Engineer: The target is protein GrpE from Chitinophagaceae and the binder is a nanobody, each numbered sequentially along the chain shown.
Target: MHEKEVKNQAEHDELPVDTNEEANPVYQEENLQPQEENVESDGNETEKIKAELSEQKDKYIRLFAEFDNYKRRTSREAMELRQTAGKEIIISMLDILDDMDRAEQQLKESNVDAAISDGVLLVFDKFRKTLQSRGLKPIETLHSDFDVEKDEAVSEIEVPDKKLKGKVVAELQKGYMLNDKLIRFAKVVVGK
Starting nanobody, the first working design: QVQLVESGGGSAQPGGSLRLSCAVSGSIFNILFMGWFRQAPGKQRELVARIEVKTGITNYADSVKGRFTISRDNGWNTVYLQSNSLKPEDSAVYYCNVVEIIRKSLDIPEYWGQGTQVTVSS

Co-folded model of the target and the binder:
């Protein structure tokens, strides 16, 4: 189905175009009589103008509503983008955070000079705090109930107390949230 | 190779006490749990007590709460079970158990001792 007939106002409206001859644009006038047009033209012309005014008002209201919806949506999208900017870069750093956690454990279990280990740990803490300032937060898992929304159970281990069944008894890999959105599940061991 | 050697088993009278020891040696780096299991004749092995090495948090089976105490000597890689107010139903072979955590491979391998007999007179 090609086109429904579309109103082409731009080309129909004009005639002796050079200047201000608006009265002549009624080009179906070859059928019109001058005297009737004077009196009834005022009535018909007024109703035609009112109908066109109403149509333009409706179009304006729709355009305004569409623009307002666009502005609200765009503002919301811009806020979301700011909150998640650099997400992929931060995700790539999670493996580094894991390596730092392992290195910290090794320092605690070794006989390394306290001055050296304290210096290294200060650097690790600064890096963690820098990422936290960008909205990165580790998920608290150890000794909590297993939660399928944030935890992945990799292994299960027998526990001596029934109260520990279904609880996280060890964390193999930290999970993380970025601006309250999950970006990596914690990998945990659950009591059984 | 990891080796667990239990000691301190033996005979006791009802209401008596024994202190079990387990020495851990070999190539083991990150111990997650140290604990004690026991197995009476004709019964399944049961977990009695466990200590989480990093935090010192202890957990006990209901049957031994208030009577048994698990502890660790950090300098010696040794875990102890102080067993007080012993009952005839505590008679069993007691096994040391160590759970390692290997985060790089996401694994928790377990190691077992040979066991030590505890006998409480009926």
């Amino acid at each position: 189905m090609h086109e429904k007939e579309v109103k082409n106002q731009a080309e129909h409206d004009e005639l002796p175009v050079d200047t201000n001859e608006e009265a002549n644009p009624v080009y179906q006038e070859e059928n019109l009589q001058p005297q009737e047009e004077n009196v009834e033209s005022d009535g018909n012309e007024t109703e035609k103008i009112k109908a066109e005014l109403s149509e333009q008002k409706d179009k304006y209201i729709r355009l305004f509503a569409e623009f307002d919806n666009y502005k609200r949506r765009t503002s919301r999208e811009a806020m979301e983008l700011r909150q998640t900017a650099g997400k992929e870069i931060i995700i790539s750093m999670l493996d580094i955070l894991d390596d730092m956690d392992r290195a910290e454990q090794q320092l605690k279990e070794s006989n390394v000079d306290a001055a050296i280990s304290d210096g290294v740990l200060l650097v690790f803490d600064k890096f963690r705090k820098t990422l936290q300032s960008r909205g990165l937060k580790p998920i608290e898992t150890l000794h909590s109930d297993f939660d399928v929304e944030k935890d992945e159970a990799v292994s299960e281990i027998e526990v001596p107390d029934k109260k520990l069944k279904g609880k996280v008894v060890a964390e193999l890999q930290k999970g993380y949230m970025l601006n309250d959105k999950l970006i990596r599940f914690a990998k945990v061991v659950v009591g059984k | 190779q990891v080796q667990l050697v239990e000691s301190g088993g033996g005979s006791a009278q009802p209401g008596g006490s024994l202190r079990l020891s387990c020495a851990v040696s070999g190539s083991i780096f990150n111990i997650l749990f140290m604990g004690w299991f026991r197995q009476a004749p004709g019964k399944q092995r049961e977990l009695v007590a466990r200590i989480e090495v990093k935090t010192g948090i202890t957990n006990y089976a209901d049957s031994v709460k208030g009577r048994f105490t698990i502890s660790r000597d950090n300098g010696w890689n040794t875990v102890y079970l102080q067993s007080n107010s012993l009952k005839p139903e505590d008679s069993a072979v007691y096994y040391c158990n160590v759970v390692e955590i290997i985060r790089k491979s996401l694994d928790i391998p377990e190691y077992w001792g040979q066991g030590t007999q505890v006998t409480v007179s009926s």

Analyst: Everything we discuss is computed. Both the structures and the verdicts of better or worse come from a structure model's view of the interface, and no assay stands behind them.

Engineer: The first mutant carries R50K in CDR2 and L106I in CDR3. Does the pair make the nanobody bind GrpE better?

Analyst: No, it is predicted to bind far worse, so the working design stays as it is. There, the R50 side chain hydrogen-bonds to the backbone of the target's E158, and L106 rests against the target's L172 and K187. With both substitutions the model no longer settles on a docked arrangement, so K50 and I106 have no contacts to read. Lysine keeps the positive charge at position 50, so charge alone may not be enough there, but the two changes can't be separated.

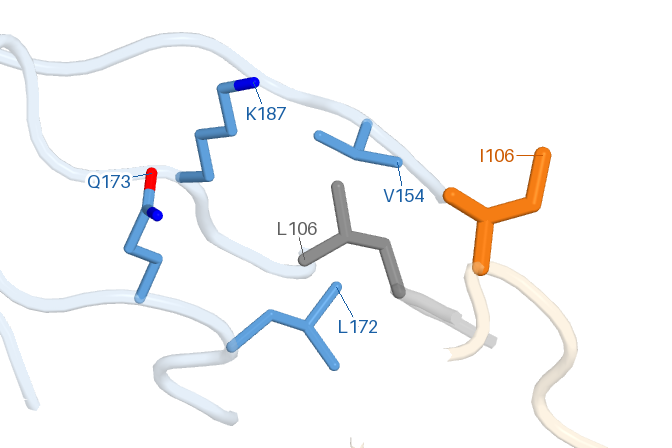
Close-up of L106I, laid onto the earlier design's pose, with the old side chain in gray, the new one in orange and target residues V154, L172, Q173 and K187 in blue. Here and below, any dashes link polar atoms that lie close in one sampled model; some don't hold up in repeat predictions, and the text doesn't count them.

Engineer: Next come F29Y in CDR1 and R50H in CDR2. Do they favour binding or disfavour it?

Analyst: They disfavour it: predicted binding is plainly worse, and neither is kept. F29 has no lasting contact with the target in the working design, while R50 holds that hydrogen bond to the E158 backbone. The mutant's placement is too uncertain to show what Y29 or H50 does. Histidine is shorter than arginine and may not reach the same spot, though Y29 could also contribute.

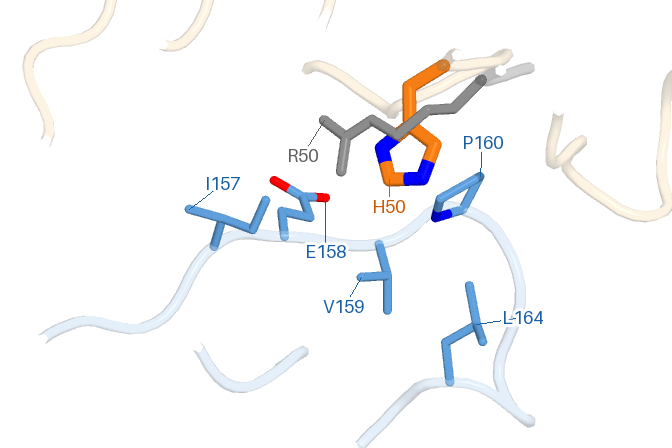
Close-up of R50H beside target residues I157, E158, V159, P160 and L164.

Engineer: Now F29I in CDR1 with K54R in CDR2. How do they change binding?

Analyst: They leave it about as it was, by prediction, and the working design is unchanged. Position 29 has no lasting contact with either side chain. K54 only grazes the target's Q105, and R54 grazes Q105 and L142. R50, itself unaltered, also comes to lie against the target's I157. Swapping one positive side chain for another at the margin of the interface is a mild change, which may be why so little happens.

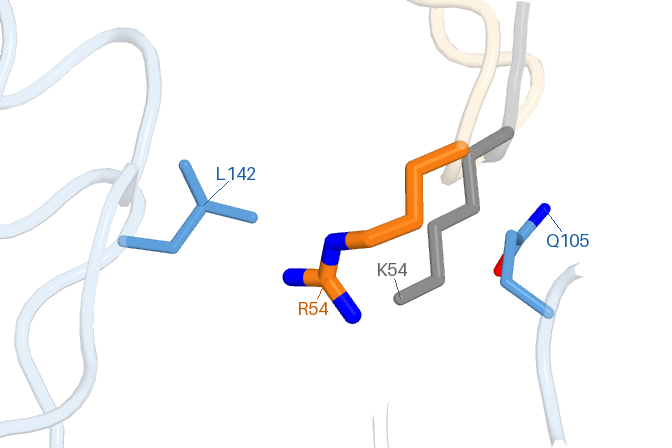
Close-up of K54R with target residues Q105 and L142.

Engineer: R50V in CDR2 and D107E in CDR3. Can this mutant out-bind the working design?

Analyst: No, it falls far short in the predictions, and both substitutions are dropped. R50 starts with its hydrogen bond to the E158 backbone, and D107 has only a marginal contact with the target's L172. The docked pose is lost, so neither new contact can be described. Valine's side chain cannot hydrogen-bond at all, which is a likely part of the problem. D107E keeps the negative charge but lengthens the side chain, and its share is unknown.

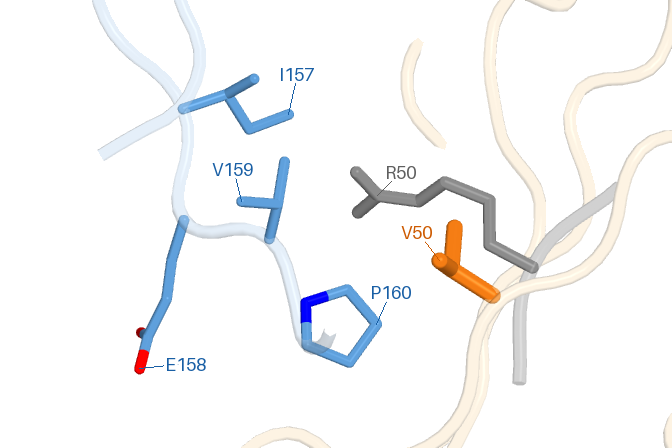
Close-up of R50V with target residues I157, E158, V159 and P160.

Engineer: Two in CDR1 this time, F29H and F33L. Does binding improve?

Analyst: No, the model expects it to be far worse, and the working design stands. F29 lacks a steady partner, but F33 sits against two greasy target residues, I157 and V169. The mutant has no dependable pose to show where H29 and L33 go. Leucine is still greasy but lacks the phenyl ring, so it may cover that patch less fully. The histidine came along with it, so this stays a suspicion.

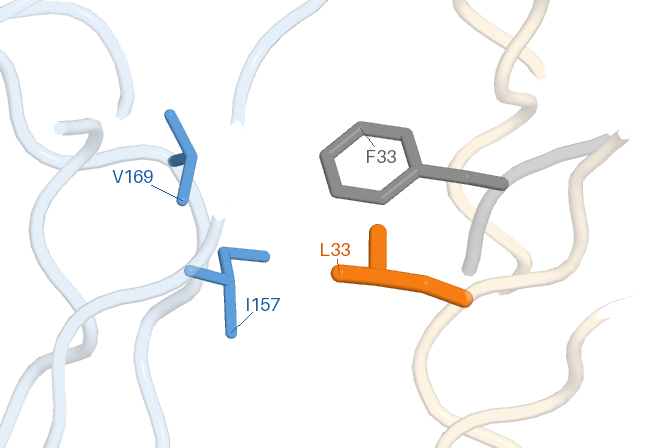
Close-up of F33L with target residues I157 and V169.

Engineer: F33V in CDR1 and I108Y in CDR3: favourable or not?

Analyst: Unfavourable, with a large predicted loss, and nothing is carried forward. F33 covers I157 and V169, while I108 nestles among the target's S155, I157 and V189. Once both change, the model can't place the binder reliably. One side chain shrinks and the other grows and gains a hydroxyl, so a poorer fit to this greasy surface is a reasonable inference. Which change matters more is open.

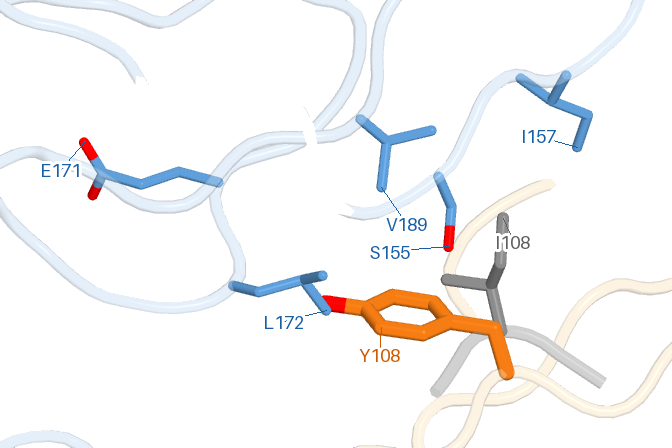
Close-up of I108Y, laid onto the earlier design's pose, with target residues S155, I157, E171, L172 and V189.

Engineer: K54R returns, now with R103P in CDR3. What does the pair do to binding?

Analyst: It boosts predicted binding, and both substitutions enter the working design. R54 now lies against Q105, which K54 only grazed. R103 had a hydrogen bond to the backbone of the target's E171 and a contact with L172; P103 gives those up and sits against the target's R102 instead. R50 also gains contact with I157, and I108 with L172. Proline carries no charge, which may suit a spot beside the positive R102. K54R made no clear difference when paired with F29I, but R103P hasn't been tested alone either.

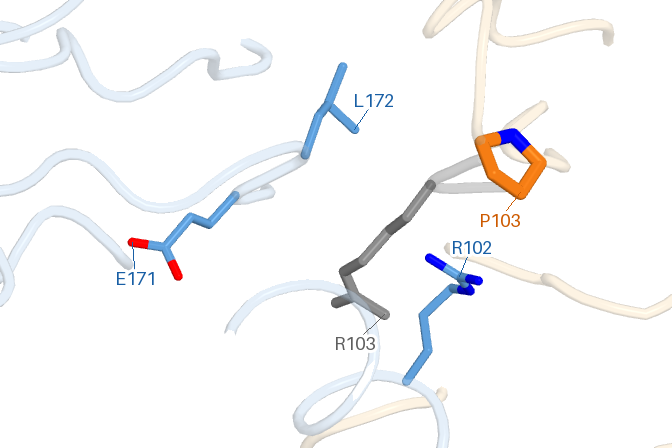
Close-up of R103P with target residues R102, E171 and L172.

Engineer: On that new background, L32N in CDR1 and R50S in CDR2. Can the mutant beat it?

Analyst: No, it is modelled as far weaker, so both are left out. L32 leans on the target's A170 and L172, and R50 touches I157 as well as hydrogen-bonding to the E158 backbone. The mutant yields no trustworthy pose. Asparagine puts a polar group where a greasy one met greasy neighbours, and that probably costs something, though the much shorter S50 may cost as much.

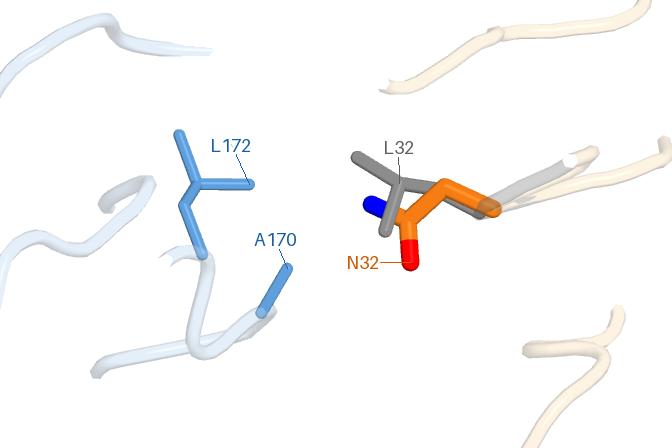
Close-up of L32N, laid onto the earlier design's pose, with target residues A170 and L172.

Engineer: A set of four: F33G in CDR1, then I101S, P103R and I108V in CDR3. Does the nanobody bind better with them?

Analyst: No, far worse by prediction, and none is adopted. F33 covers I157, V169 and A170; I101 touches L172; P103 sits by R102; I108 meets S155, L172 and V189. None of the replacements can be placed with confidence. Three of the four side chains get smaller, and glycine has none at all, so lost greasy contact is the likeliest reason. The set doesn't show how much each one contributes.

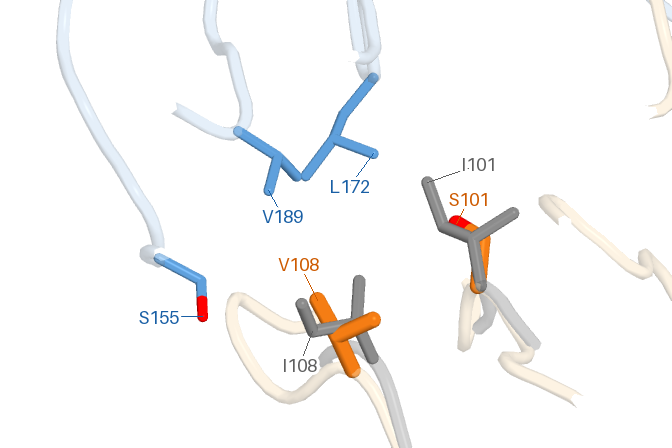
Close-up of I108V and I101S, laid onto the earlier design's pose, with target residues S155, L172 and V189.

Engineer: R50N in CDR2 and L106D in CDR3. Do they help or hurt?

Analyst: They hurt, and the predicted drop is large; the working design keeps R50 and L106. R50 has its E158 backbone hydrogen bond and its contact with I157, and L106 covers L172 and K187. Neither replacement has a readable contact. Aspartate brings a charge next to greasy L172, which is a poor match, even with the positive K187 nearby. N50 is shorter than arginine and uncharged, so it may share the blame.

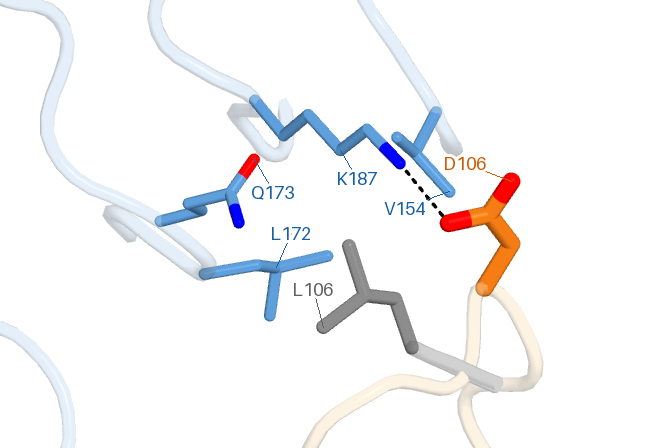
Close-up of L106D with target residues V154, L172, Q173 and K187.

Engineer: Four again: F33Y in CDR1, R50Y and R54L in CDR2, I108L in CDR3. What happens to binding?

Analyst: It erodes badly in the predictions, and all four are rejected. They replace F33 on the I157, V169 and A170 patch, R50 with its hydrogen bond to E158, R54 beside Q105, and I108 among S155, L172 and V189. The model finds no stable docking to compare. Two positive charges disappear at once, which may matter, but four changes together can't single out a culprit.

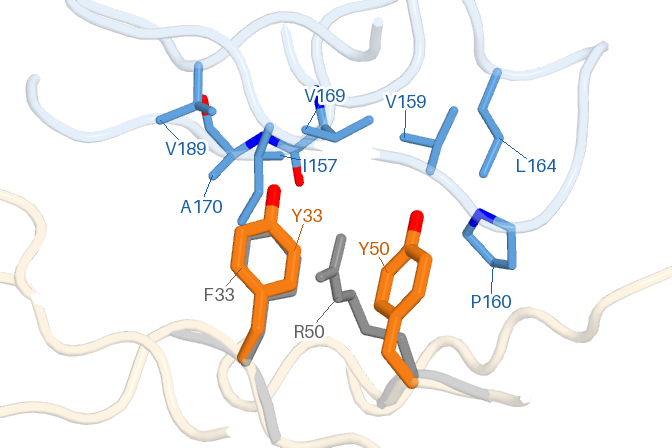
Close-up of F33Y and R50Y, laid onto the earlier design's pose, with target residues I157, V159, P160, L164, V169, A170 and V189.

Engineer: R50A and E52L, both in CDR2. Can this version out-bind the working design?

Analyst: No, it is predicted to be far behind, and the working design holds. Here both starting residues make hydrogen bonds: R50 to the E158 backbone and E52 to the target's H143. The new side chains, alanine and leucine, can form neither. Losing both polar contacts is a natural explanation for the collapse, though the mutant doesn't show which one counts more.

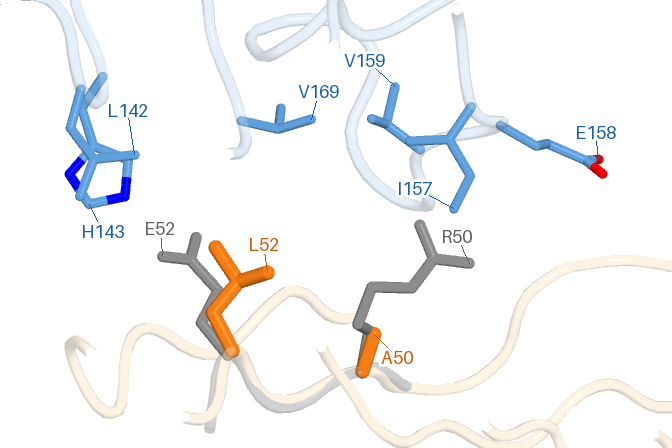
Close-up of E52L and R50A, laid onto the earlier design's pose, with target residues L142, H143, I157, E158, V159 and V169.

Engineer: I28T in CDR1 and I101E in CDR3. Does the nanobody bind better?

Analyst: Yes, predicted binding goes up, and both substitutions join the working design. Position 28 has no steady contact before or after. I101 lies against L172, and E101 still does. The listed contacts therefore don't explain the gain. A negative charge in the neighbourhood of the target's positive R102 could help, but that is an inference, and I28T isn't ruled out as a contributor.

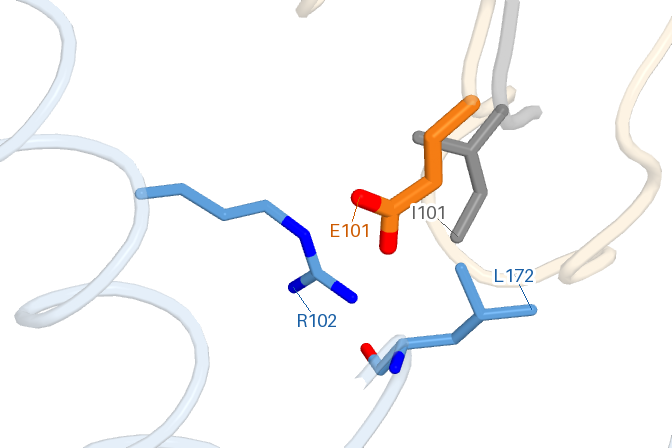
Close-up of I101E with target residues R102 and L172.

Engineer: I57Q in CDR2 with K104Q in CDR3. Favoured or disfavoured?

Analyst: Disfavoured, and heavily, according to the model; neither is kept. That is hard to read from the contacts, because I57 only brushes H143 and K104 only brushes R102. The mutant has no reliable pose to add detail. Q57 is more polar than isoleucine and Q104 gives up a positive charge, but nothing here shows why the loss should be so large.

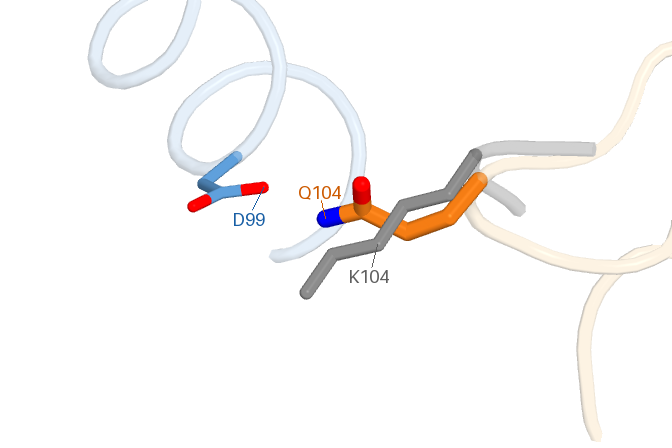
Close-up of K104Q, laid onto the earlier design's pose, with target residue D99.

Engineer: F29I in CDR1 comes back, with S105R, P109R and E110Q in CDR3. How does binding change?

Analyst: It improves, by prediction, and all four are carried forward. I29 now rests against the target's Q106, where F29 had no steady contact. R105 and R109 touch nothing lasting, and Q110 just reaches I157. Nearby, L106 gains contact with Q173, and D107 gains a hydrogen bond to S155. On the other side of the ledger, R50 and V99 lose their contact with I157, and the binder's D62 sits close to the target's like-charged D161. The new contacts may outweigh the lost ones, but the credit belongs to the group.

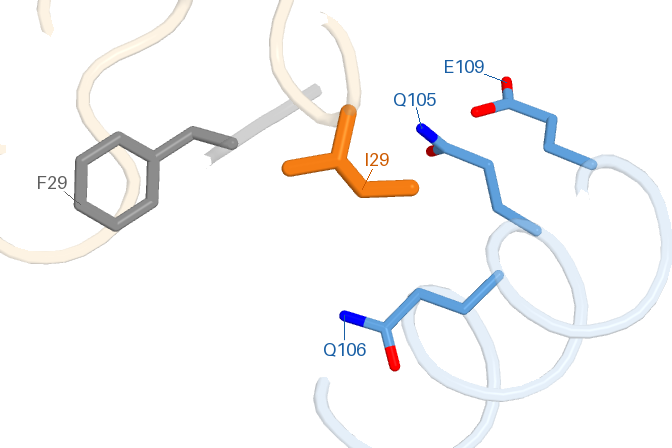
Close-up of F29I with target residues Q105, Q106 and E109.

Engineer: R54D, I57L and N59Y in CDR2, plus P103Y in CDR3. Can they beat the working design?

Analyst: No, the predicted result is far worse, and the working design is untouched. R54 contacts Q105, I57 grazes H143, N59 sits against the target's P160 and L164, and P103 lies by R102. All four new side chains lack a dependable position. Tyrosine is much bulkier than either asparagine or proline, so crowding is plausible, as is the charge reversal at position 54. The mutant can't decide between them.

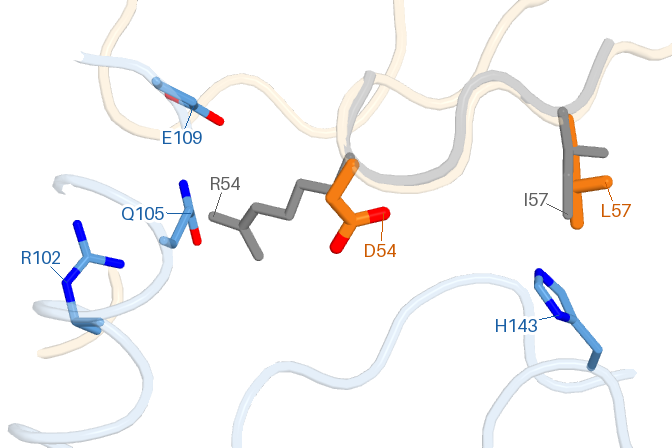
Close-up of R54D and I57L, laid onto the earlier design's pose, with target residues R102, Q105, E109 and H143.

Engineer: F33I in CDR1, with P103R, L106Y and D107A in CDR3. Does this set make binding better?

Analyst: No, predicted binding stays about the same, so the working design is kept. I33 only skims I157 and V169. R103 stays against R102 but sets two positive charges side by side. A107 loses the hydrogen bond to S155, and R50 loses its own to the E158 backbone while touching P160. In return, Y106 covers L172, Q173 and K187 and hydrogen-bonds to Q173. Tyrosine's larger, partly polar side chain may be offsetting the losses elsewhere.

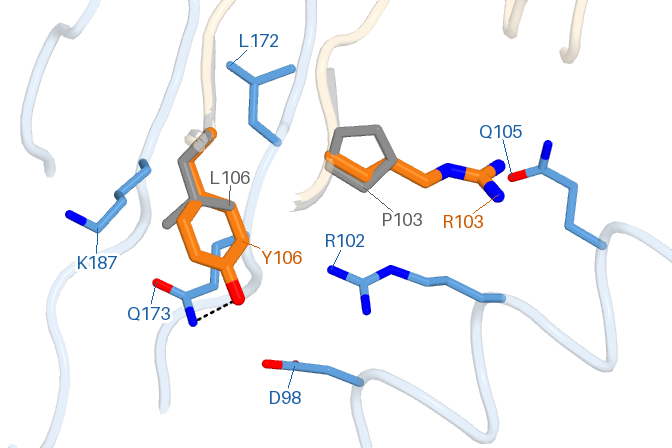
Close-up of L106Y and P103R with target residues D98, R102, Q105, L172, Q173 and K187.

Engineer: Which design is the best overall, then?

Analyst: The one with I28T, F29I, K54R, I101E, R103P, S105R, P109R and E110Q. It is predicted to bind far better than the starting nanobody.
Best design: QVQLVESGGGSAQPGGSLRLSCAVSGSTINILFMGWFRQAPGKQRELVARIEVRTGITNYADSVKGRFTISRDNGWNTVYLQSNSLKPEDSAVYYCNVVEEIPKRLDIRQYWGQGTQVTVSS

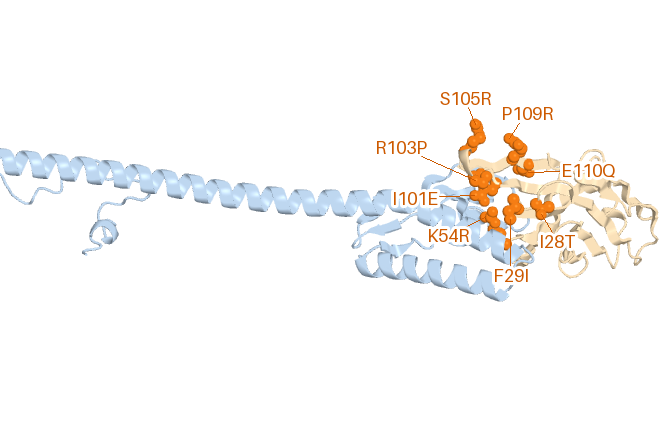
The whole final complex, with the target in pale blue, the binder in pale orange and the side chains that differ from the start as orange spheres.

Engineer: What does this target want from a binder?

Analyst: The predictions favor greasy side chains over the target's I157, V169, A170, L172 and V189. Phenylalanine at 33 and isoleucine at 108 serve there, and every mutant that changed I108 lost. Position 33 is less strict, since isoleucine appeared in a mutant that tied. L32 also looks worth keeping. Position 106 wants leucine or perhaps tyrosine, while aspartate is best avoided.

Arginine at 50 is the steadiest signal: all seven replacements tried there came in losing mutants, though always with company. Keep E52 for H143 as well. Around the target's R102 and Q105, the predictions favor glutamate at 101, which forms a salt bridge with R102 in the final model, proline at 103 and arginine at 54. Avoid tyrosine at 103, and leucine or aspartate at 54, with the caution that each was tested only in a group. Arginine at 103 has a mixed record.

K65, in a salt bridge with D161, and L47, against E158, V159 and P160, were never varied, so their value is inferred from contacts alone.